# Reading a nanobody's interface with a HicA toxin

Our target is a bacterial addiction module toxin of the HicA family: MPLSGKDMRKLFLEVGYEIDSGGGKGSHWKLKKSGCPTAIVPNHKTLKPGTEHSLKKLLKAAGGKTK

Our binder is a nanobody, and it starts out like this: QVQLVETGGGLVQAGGSLRLSCAASGRSFSRFFVAWFRQAPGTEREFVALITVRGTTDYADSVKGRFVISRDNDKNMAYLQMNSLKSEDTAIYYCGAVGRARNVNLRDEDLYAYWGQGTQVTVSS

Predicted starting complex, target first:
């Protein structure tokens, strides 16, 4: 079951990323954590598979759980 | 993880008052933005009030002067005091929370990561 942008964002927030900008129509969430790469999470109801895969790899590298 | 539970809803006559509470568990509320939203049947969830980490507040025009948001970080609680209630205030009221954020629209429901299940407020005329 594919994650939404908000679901993915929540996983990053739980491992210490903070929202640096985002929201609004057709936008994305820019998430930052000191010492980690910036995460760009689309504000979509369902993430595209490639985007989800790339973000899960980043999340895992930053200490997050990908399920 | 943060769990939120709203209480204090009920039936009240127009002109009356209610106080809603939002109890947080799992983590301290002290580092969170907290907001109240509401939703009447057949409508989108609309912004009501917010309180920042520093205690700054903001209100929708429709409730300004009648509703007061506050927080008690020691008790992990946020409150919405609703005075001079009108029939158009009838809705399910939701408490939302999100950790520190920058360059965002604090009135945007999509900003908030944690939500309670809501509490019904019904204002009879």
């Amino acid at each position: 079951m594919p994650l939404s942008g908000k679901d993915m964002r929540k996983l990053f927030l739980e491992v210490g990323y903070e929202i640096d900008s985002g929201g609004g129509k057709g936008s994305h969430w820019k998430l930052k954590k000191s010492g980690c790469p910036t995460a760009i999470v689309p504000n979509h109801k369902t993430l595209k598979p490639g985007t989800e895969h790339s973000l899960k790899k980043l999340l895992k590298a930053a200490g997050g759980k990908t399920k | 993880q943060v769990q939120l539970v709203e209480t204090g809803g009920g039936l009240v006559q127009a002109g009356g008052s209610l106080r809603l509470s939002c109890a947080a568990s799992g983590r301290s509320f002290s580092r969170f933005f907290v907001a109240w939203f509401r939703q009447a049947p057949g409508t989108e969830r609309e912004f009501v009030a917010l309180i920042t980490v520093r205690g700054t507040t903001d209100y929708a025009d429709s409730v300004k002067g009648r509703f007061v948001i506050s927080r008690d970080n020691d008790k992990n609680m946020a409150y919405l005091q609703m005075n001079s209630l009108k029939s158009e205030d009838t809705a399910i009221y939701y408490c939302g929370a999100v950790g520190r954020a920058r360059n965002v629209n604090l009135r945007d429901e999509d900003l908030y990561a944690y939500w309670g299940q809501g509490t019904q407020v019904t204002v009879s005329s």

We number each chain sequentially, with no antibody numbering scheme. Every structure we look at is a model, and every effect on binding is computed from such models rather than measured.

Now, the site. The target presents a helical face with K6, R9, K10, L13 and E14, and strands carrying E18, I19, D20, S21 and W29. Loops add G22, G23, G24 and N43. The nanobody meets this surface mostly through its third binding loop, CDR3, while its framework residue Q1 hydrogen-bonds to target E14. We compare each mutant with the parent, meaning the best design up to that point.

## 1. R102->G and E109->D

Computationally, the binder carrying R102->G and E109->D binds far less favorably than the parent, and it has no reliable docking position.

In the parent's CDR3, R102 makes a backbone hydrogen bond with target I19 and lies against target D20, forming a salt bridge. E109 only grazes target K6. Glycine gives up the salt bridge and may loosen the loop, but we can't separate the two mutations.

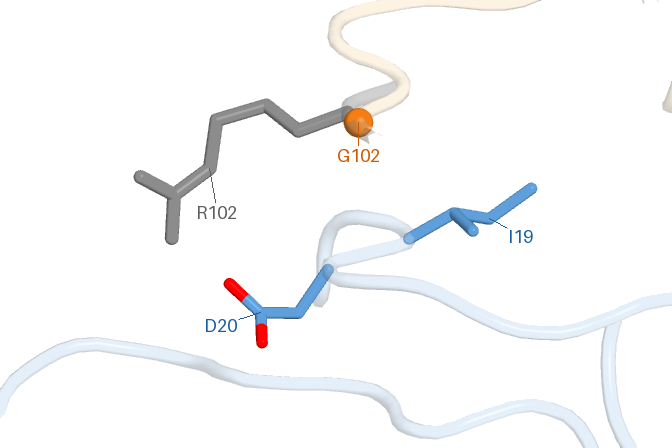
R102->G beside target I19 and D20, with the old side chain gray, the new one orange and target residues blue, as in all close-ups. Dashes in these pictures mark polar contacts in a single prediction; the discussion ignores those that don't recur across predictions.

## 2. F33->D, L111->M and A113->D

Introduced together, F33->D, L111->M and A113->D give a predicted affinity that is severely compromised.

F33, in CDR1, has no lasting contact with the target. In CDR3, L111 rests against target W29 and hydrogen-bonds through its backbone to target R9, while A113 skims the helix. The mutant finds no convincing placement. Altered packing or either new charge could be responsible.

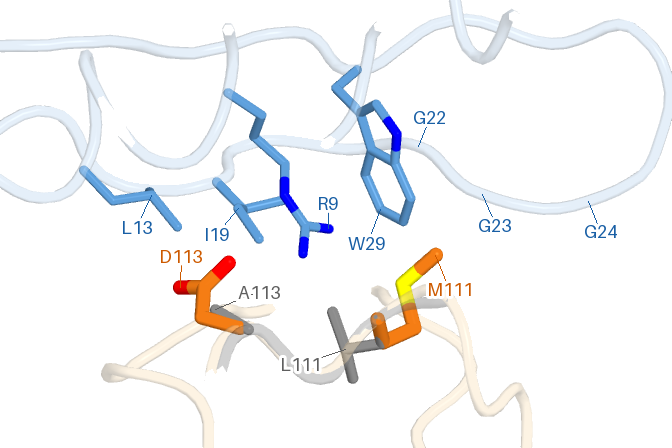
L111->M and A113->D laid onto the parent's pose, near target R9, L13, I19 and W29.

## 3. F29->L and Y114->W

The F29->L, Y114->W mutant's affinity probably rises above the parent's.

Binder position 29, in CDR1, makes no consistent target contact either way. At the end of CDR3, tryptophan lies against target K10, as tyrosine did. A broader ring could cover more of the lysine's hydrocarbon stem, though neither mutation is tested alone. We carry both forward.

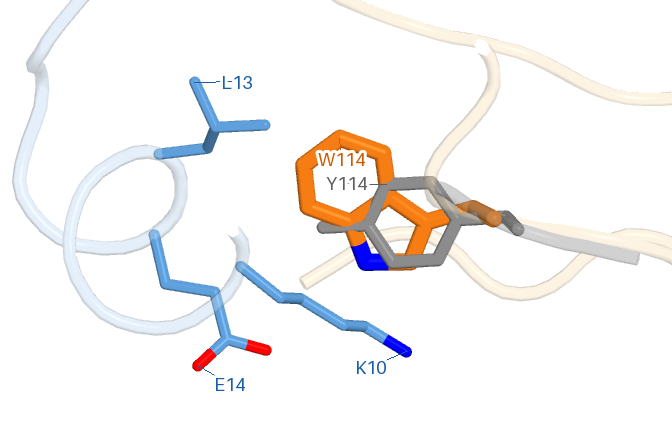
Y114->W with target K10, L13 and E14.

## 4. T56->S and A113->D

Introduce T56->S and A113->D, and what you get is a steep decline in predicted binding.

T56, in CDR2, holds no regular contact with the target. A113, in our current parent, hydrogen-bonds through its backbone to target K10. You might expect aspartate to suit so basic a helix, yet the model can't place this mutant with confidence. Two poor mutants now share A113->D, which makes it a suspect, although it has company each time.

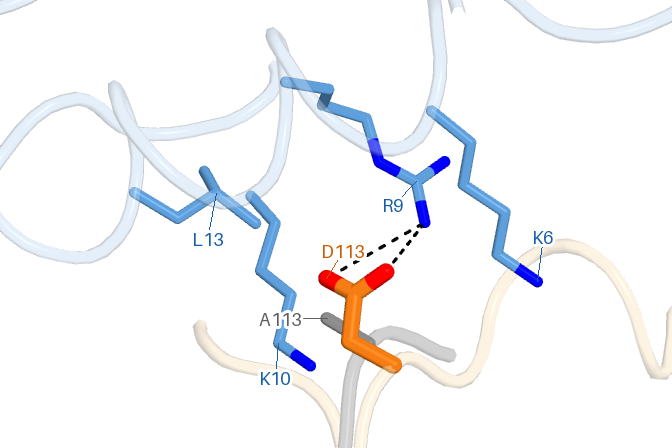
A113->D with target K6, R9, K10 and L13.

## 5. N103->D, Y112->S and A113->L

With N103->D, Y112->S and A113->L, the binder compares very unfavorably with the parent in the calculation, and its docking becomes uncertain.

All three sit in CDR3. N103 hydrogen-bonds to the backbone of target D20 and leans on target S21; aspartate lacks that side-chain donor and brings negative charge near an acid. Serine removes a ring that brushes target R9, and leucine adds bulk by target K10. Any of these could hurt.

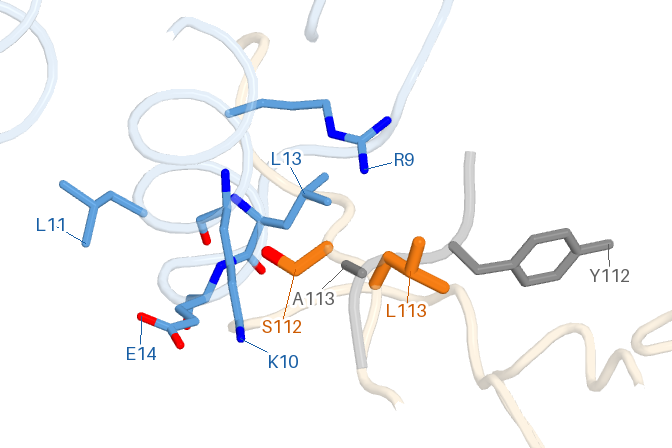
A113->L and Y112->S laid onto the parent's pose, near target R9, K10, L13 and E14.

## 6. D108->L

Placed in CDR3, D108->L leaves the predicted affinity badly compromised.

The parent's aspartate hydrogen-bonds to the backbone of target G24. With leucine, no dependable complex emerges. Exposed backbone offers polar partners, so a bulky, greasy side chain may be a poor match here.

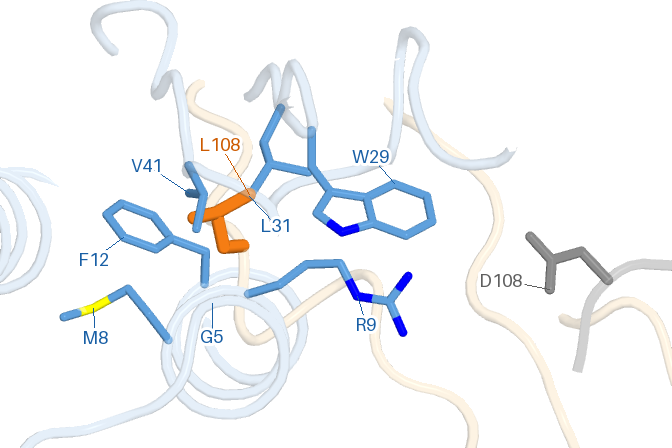
D108->L laid onto the parent's pose, with target residues including M8, R9, F12 and W29.

## 7. R102->N

The R102->N mutant's affinity probably sinks below the parent's.

Asparagine keeps the backbone hydrogen bond with target I19 and still touches target D20. But the salt bridge is gone, and binder V104 loses contact with target S21. So backbone pairing survives, while arginine's charge and reach appear to add something of their own.

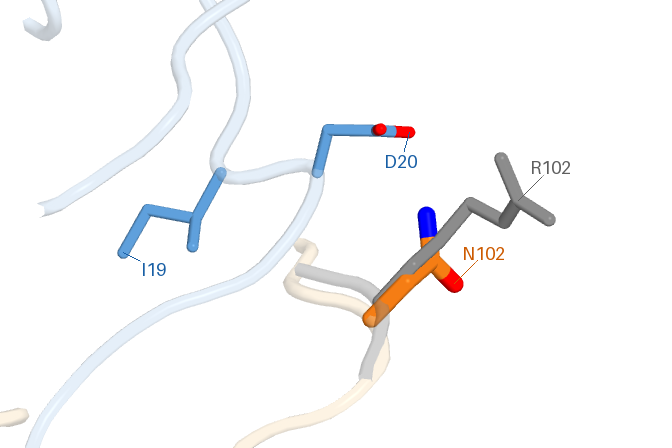
R102->N with target I19 and D20.

## 8. Y112->H

Make the mutation Y112->H, and the prediction is a large drop in binding.

Tyrosine and histidine alike only brush target R9, so the contacts don't explain this. Perhaps tyrosine supports the shape of CDR3 from within the nanobody.

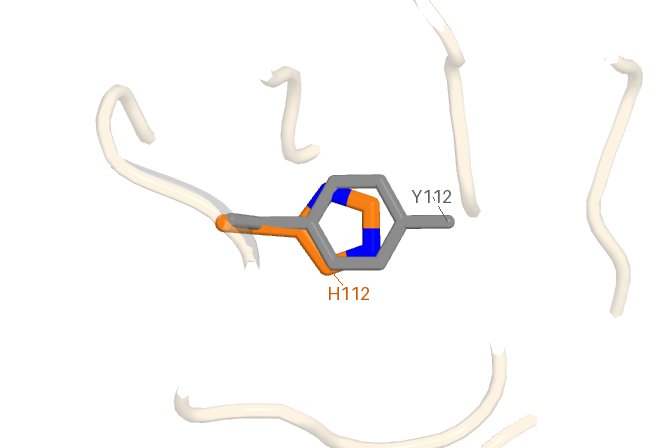
Y112->H, with no target residue close enough to be drawn.

## 9. D110->R

Computationally, the binder carrying D110->R binds less favorably than the parent.

This CDR3 aspartate forms a salt bridge with target K6 and a backbone hydrogen bond to target R9. Arginine keeps the backbone bond but loses the bridge, and binder A113 lets go of target K10. Putting positive charge beside a basic helix plausibly adds to the cost.

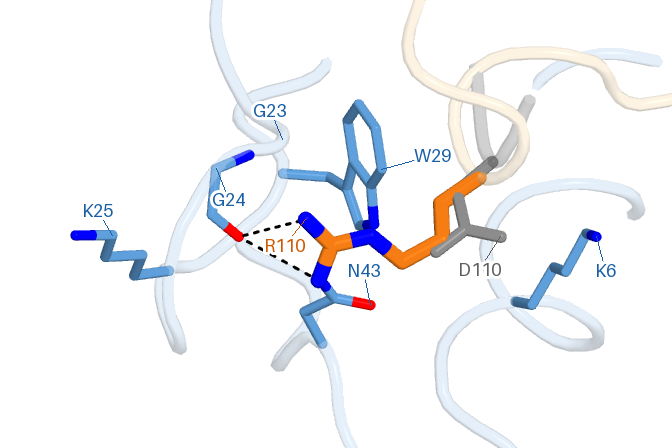
D110->R with target K6, G23, G24, K25, W29 and N43.

## 10. N103->L

Introduced into the binder, N103->L gives a modelled affinity that is weakened.

Leucine still leans on target S21, but it can't make asparagine's hydrogen bond to the backbone of target D20. The side chains are similar in size, which suggests that the polar amide is what counts.

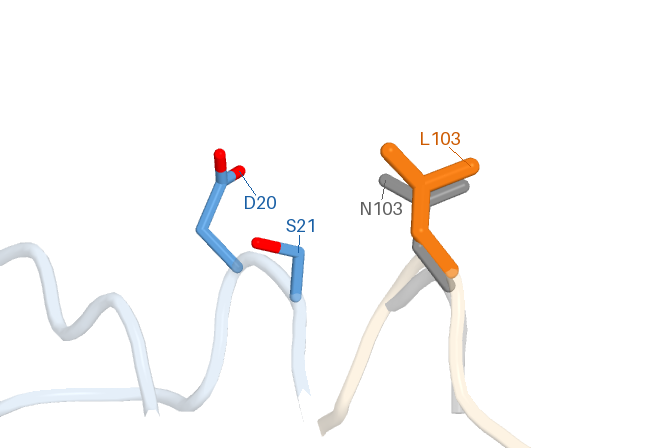
N103->L with target D20 and S21.

## 11. V104->N

With V104->N, affinity probably falls far below the parent's.

Valine sits against target S21, and the asparagine mutant has no trustworthy position on the target. A compact, branched side chain may both fit this spot and steady CDR3 in a way that a polar amide can't.

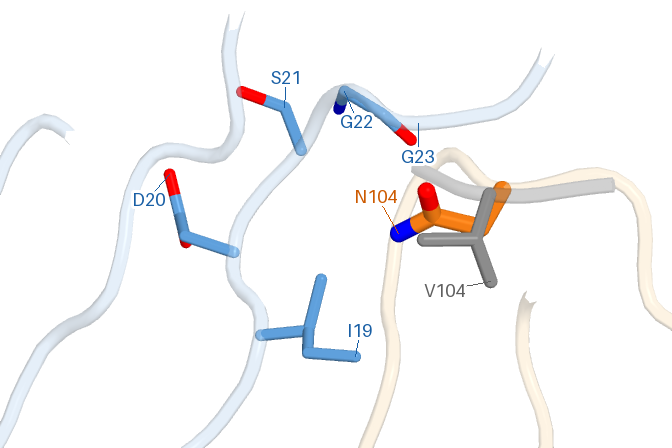
V104->N with target I19, D20, S21, G22 and G23.

## 12. D110->T

Introduce D110->T, and what you get is a decline in computed binding.

Like arginine, threonine keeps the backbone hydrogen bond to target R9 and loses the salt bridge with target K6. Threonine is neutral, so repulsion can't be the whole story at this position. Aspartate's carboxylate itself seems useful.

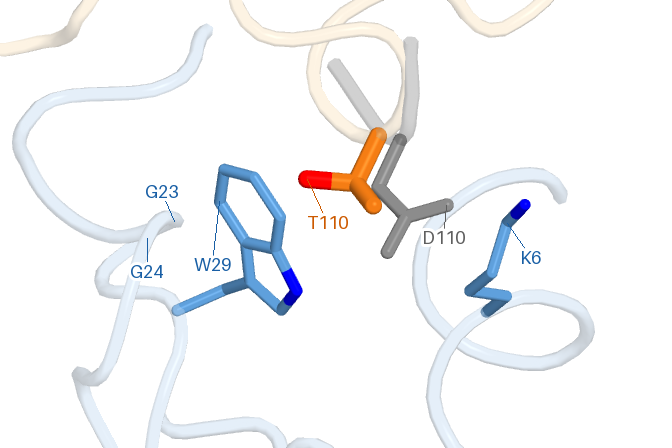
D110->T with target K6, G23, G24 and W29.

## 13. Y112->G

In the calculation, the binder carrying Y112->G fares far worse than the parent.

We remove a ring that hardly reaches target R9, and the complex can no longer be modelled with confidence. Together with the histidine result, this points to a structural job for tyrosine, though that remains an inference.

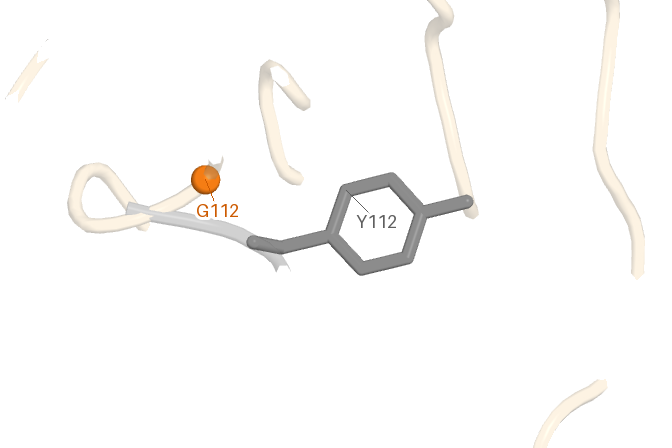
Y112->G laid onto the parent's pose, with no target residue close enough to be drawn.

## 14. A101->K

Put into CDR3, A101->K gives a predicted affinity that is sharply reduced.

Alanine's methyl group nestles against target I19, right beside the backbone pairing made by binder R102. The lysine mutant settles into no clear binding arrangement. A long, charged side chain is probably hard to accommodate against that hydrophobic residue.

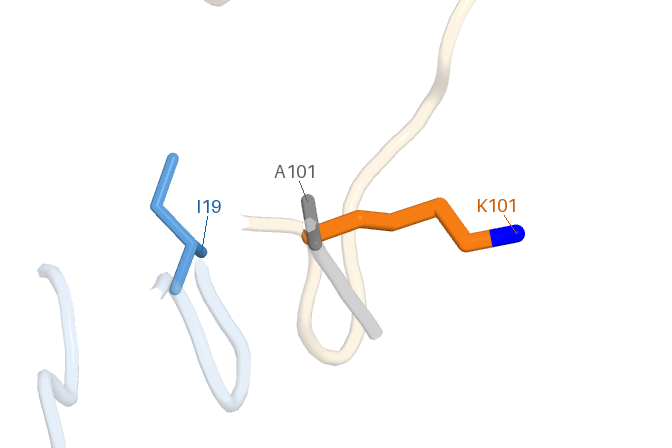
A101->K laid onto the parent's pose, beside target I19.

## 15. V98->I

The V98->I mutant's affinity probably climbs above the parent's.

At the base of CDR3, valine only just reaches target L13 and I19. Isoleucine keeps the same branching near the backbone and adds one carbon, and now it makes firm contact with target I19. It seems to fill a small hydrophobic gap. This becomes our parent.

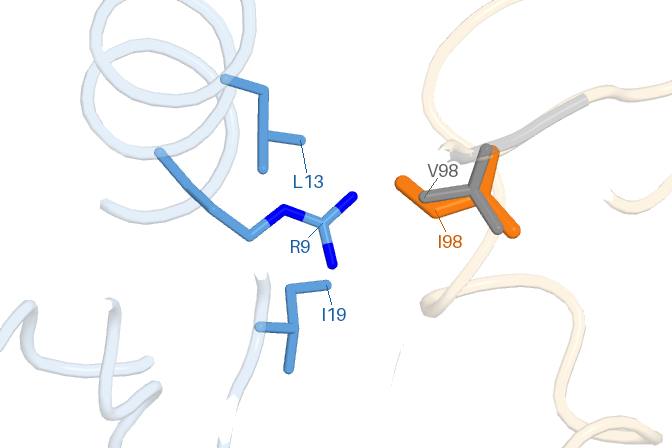
V98->I with target R9, L13 and I19.

## 16. F33->N, R100->T and D108->S

Combine F33->N, R100->T and D108->S, and what you get is an improvement in predicted binding.

Position 33, in CDR1, still has no persistent target contact. In CDR3, R100 merely skims target E18 and I19, whereas the shorter threonine sits against E18. D108 by now only grazes target G24, and serine makes no lasting contact, so the acid is dispensable here. Meanwhile, binder D110 loses its salt bridge with target K6.

The new contact with target E18 may help, but we can't credit any one mutation. All three go forward.

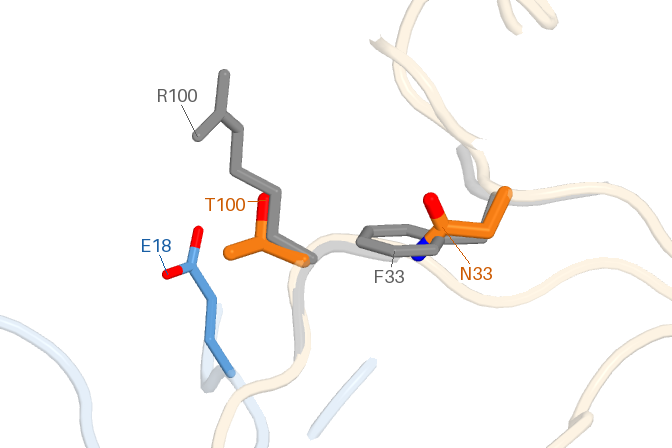
R100->T and F33->N, with target E18.

## 17. I98->L

Computationally, the binder carrying I98->L binds much less favorably than the parent.

Leucine has the same atoms as isoleucine but branches farther out, and it scarcely reaches target I19. Binder A101 also loses contact with target I19, and binder L111 with target W29. Shape evidently matters: moving one branch seems to disturb the loop's fit well beyond this position.

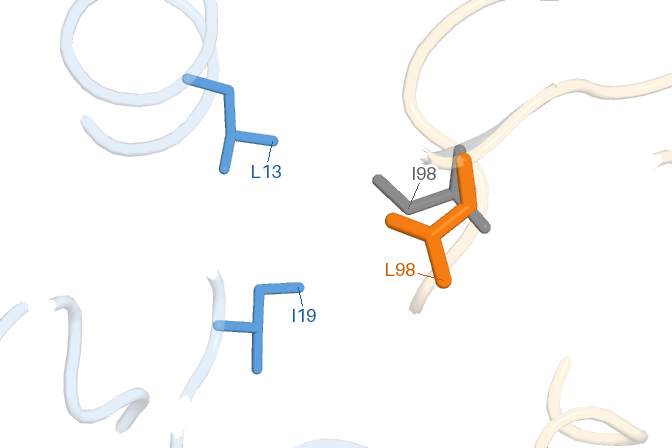
I98->L with target L13 and I19.

## What this target wants

Our best design is mutant 16, carrying F29->L, F33->N, V98->I, R100->T, D108->S and Y114->W: QVQLVETGGGLVQAGGSLRLSCAASGRSLSRFNVAWFRQAPGTEREFVALITVRGTTDYADSVKGRFVISRDNDKNMAYLQMNSLKSEDTAIYYCGAIGTARNVNLRSEDLYAWWGQGTQVTVSS

It is predicted to bind far better than the starting nanobody, with moderate confidence in the modelled interface.

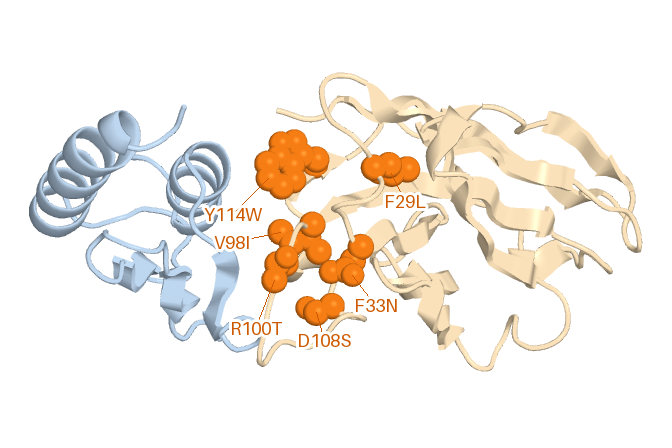
The whole final complex, with the target pale blue, the binder pale orange and side chains that differ from the start as orange spheres.

Along the target's strand, the predictions favor a closely fitted CDR3. Target I19 takes isoleucine at binder position 98 and a small alanine at 101, while binder T100 rests against target E18. Binder R102 pairs its backbone with target I19 and S21 and supplies positive charge to target D20. Binder N103 offers a hydrogen bond to the backbone of that same aspartate.

Toward the helix, they favor aspartate at binder position 110, which ends up hydrogen-bonding to the backbone of target G24 and touching target W29. Binder L111 also lies against that tryptophan. The backbones of binder D110 and L111 engage target R9, and that of binder A113 engages target K10. A large aromatic at binder position 114 covers target K10 and L13.

And what should we avoid? In the binder, the predictions argue against leucine at 98, 103 or 108, lysine at 101, asparagine at 102 or 104, and arginine or threonine at 110. Larger residues at 113 are suspect, though never tested alone. Finally, they favor keeping binder Y112: a residue can have almost no contact with the target and still be costly to replace.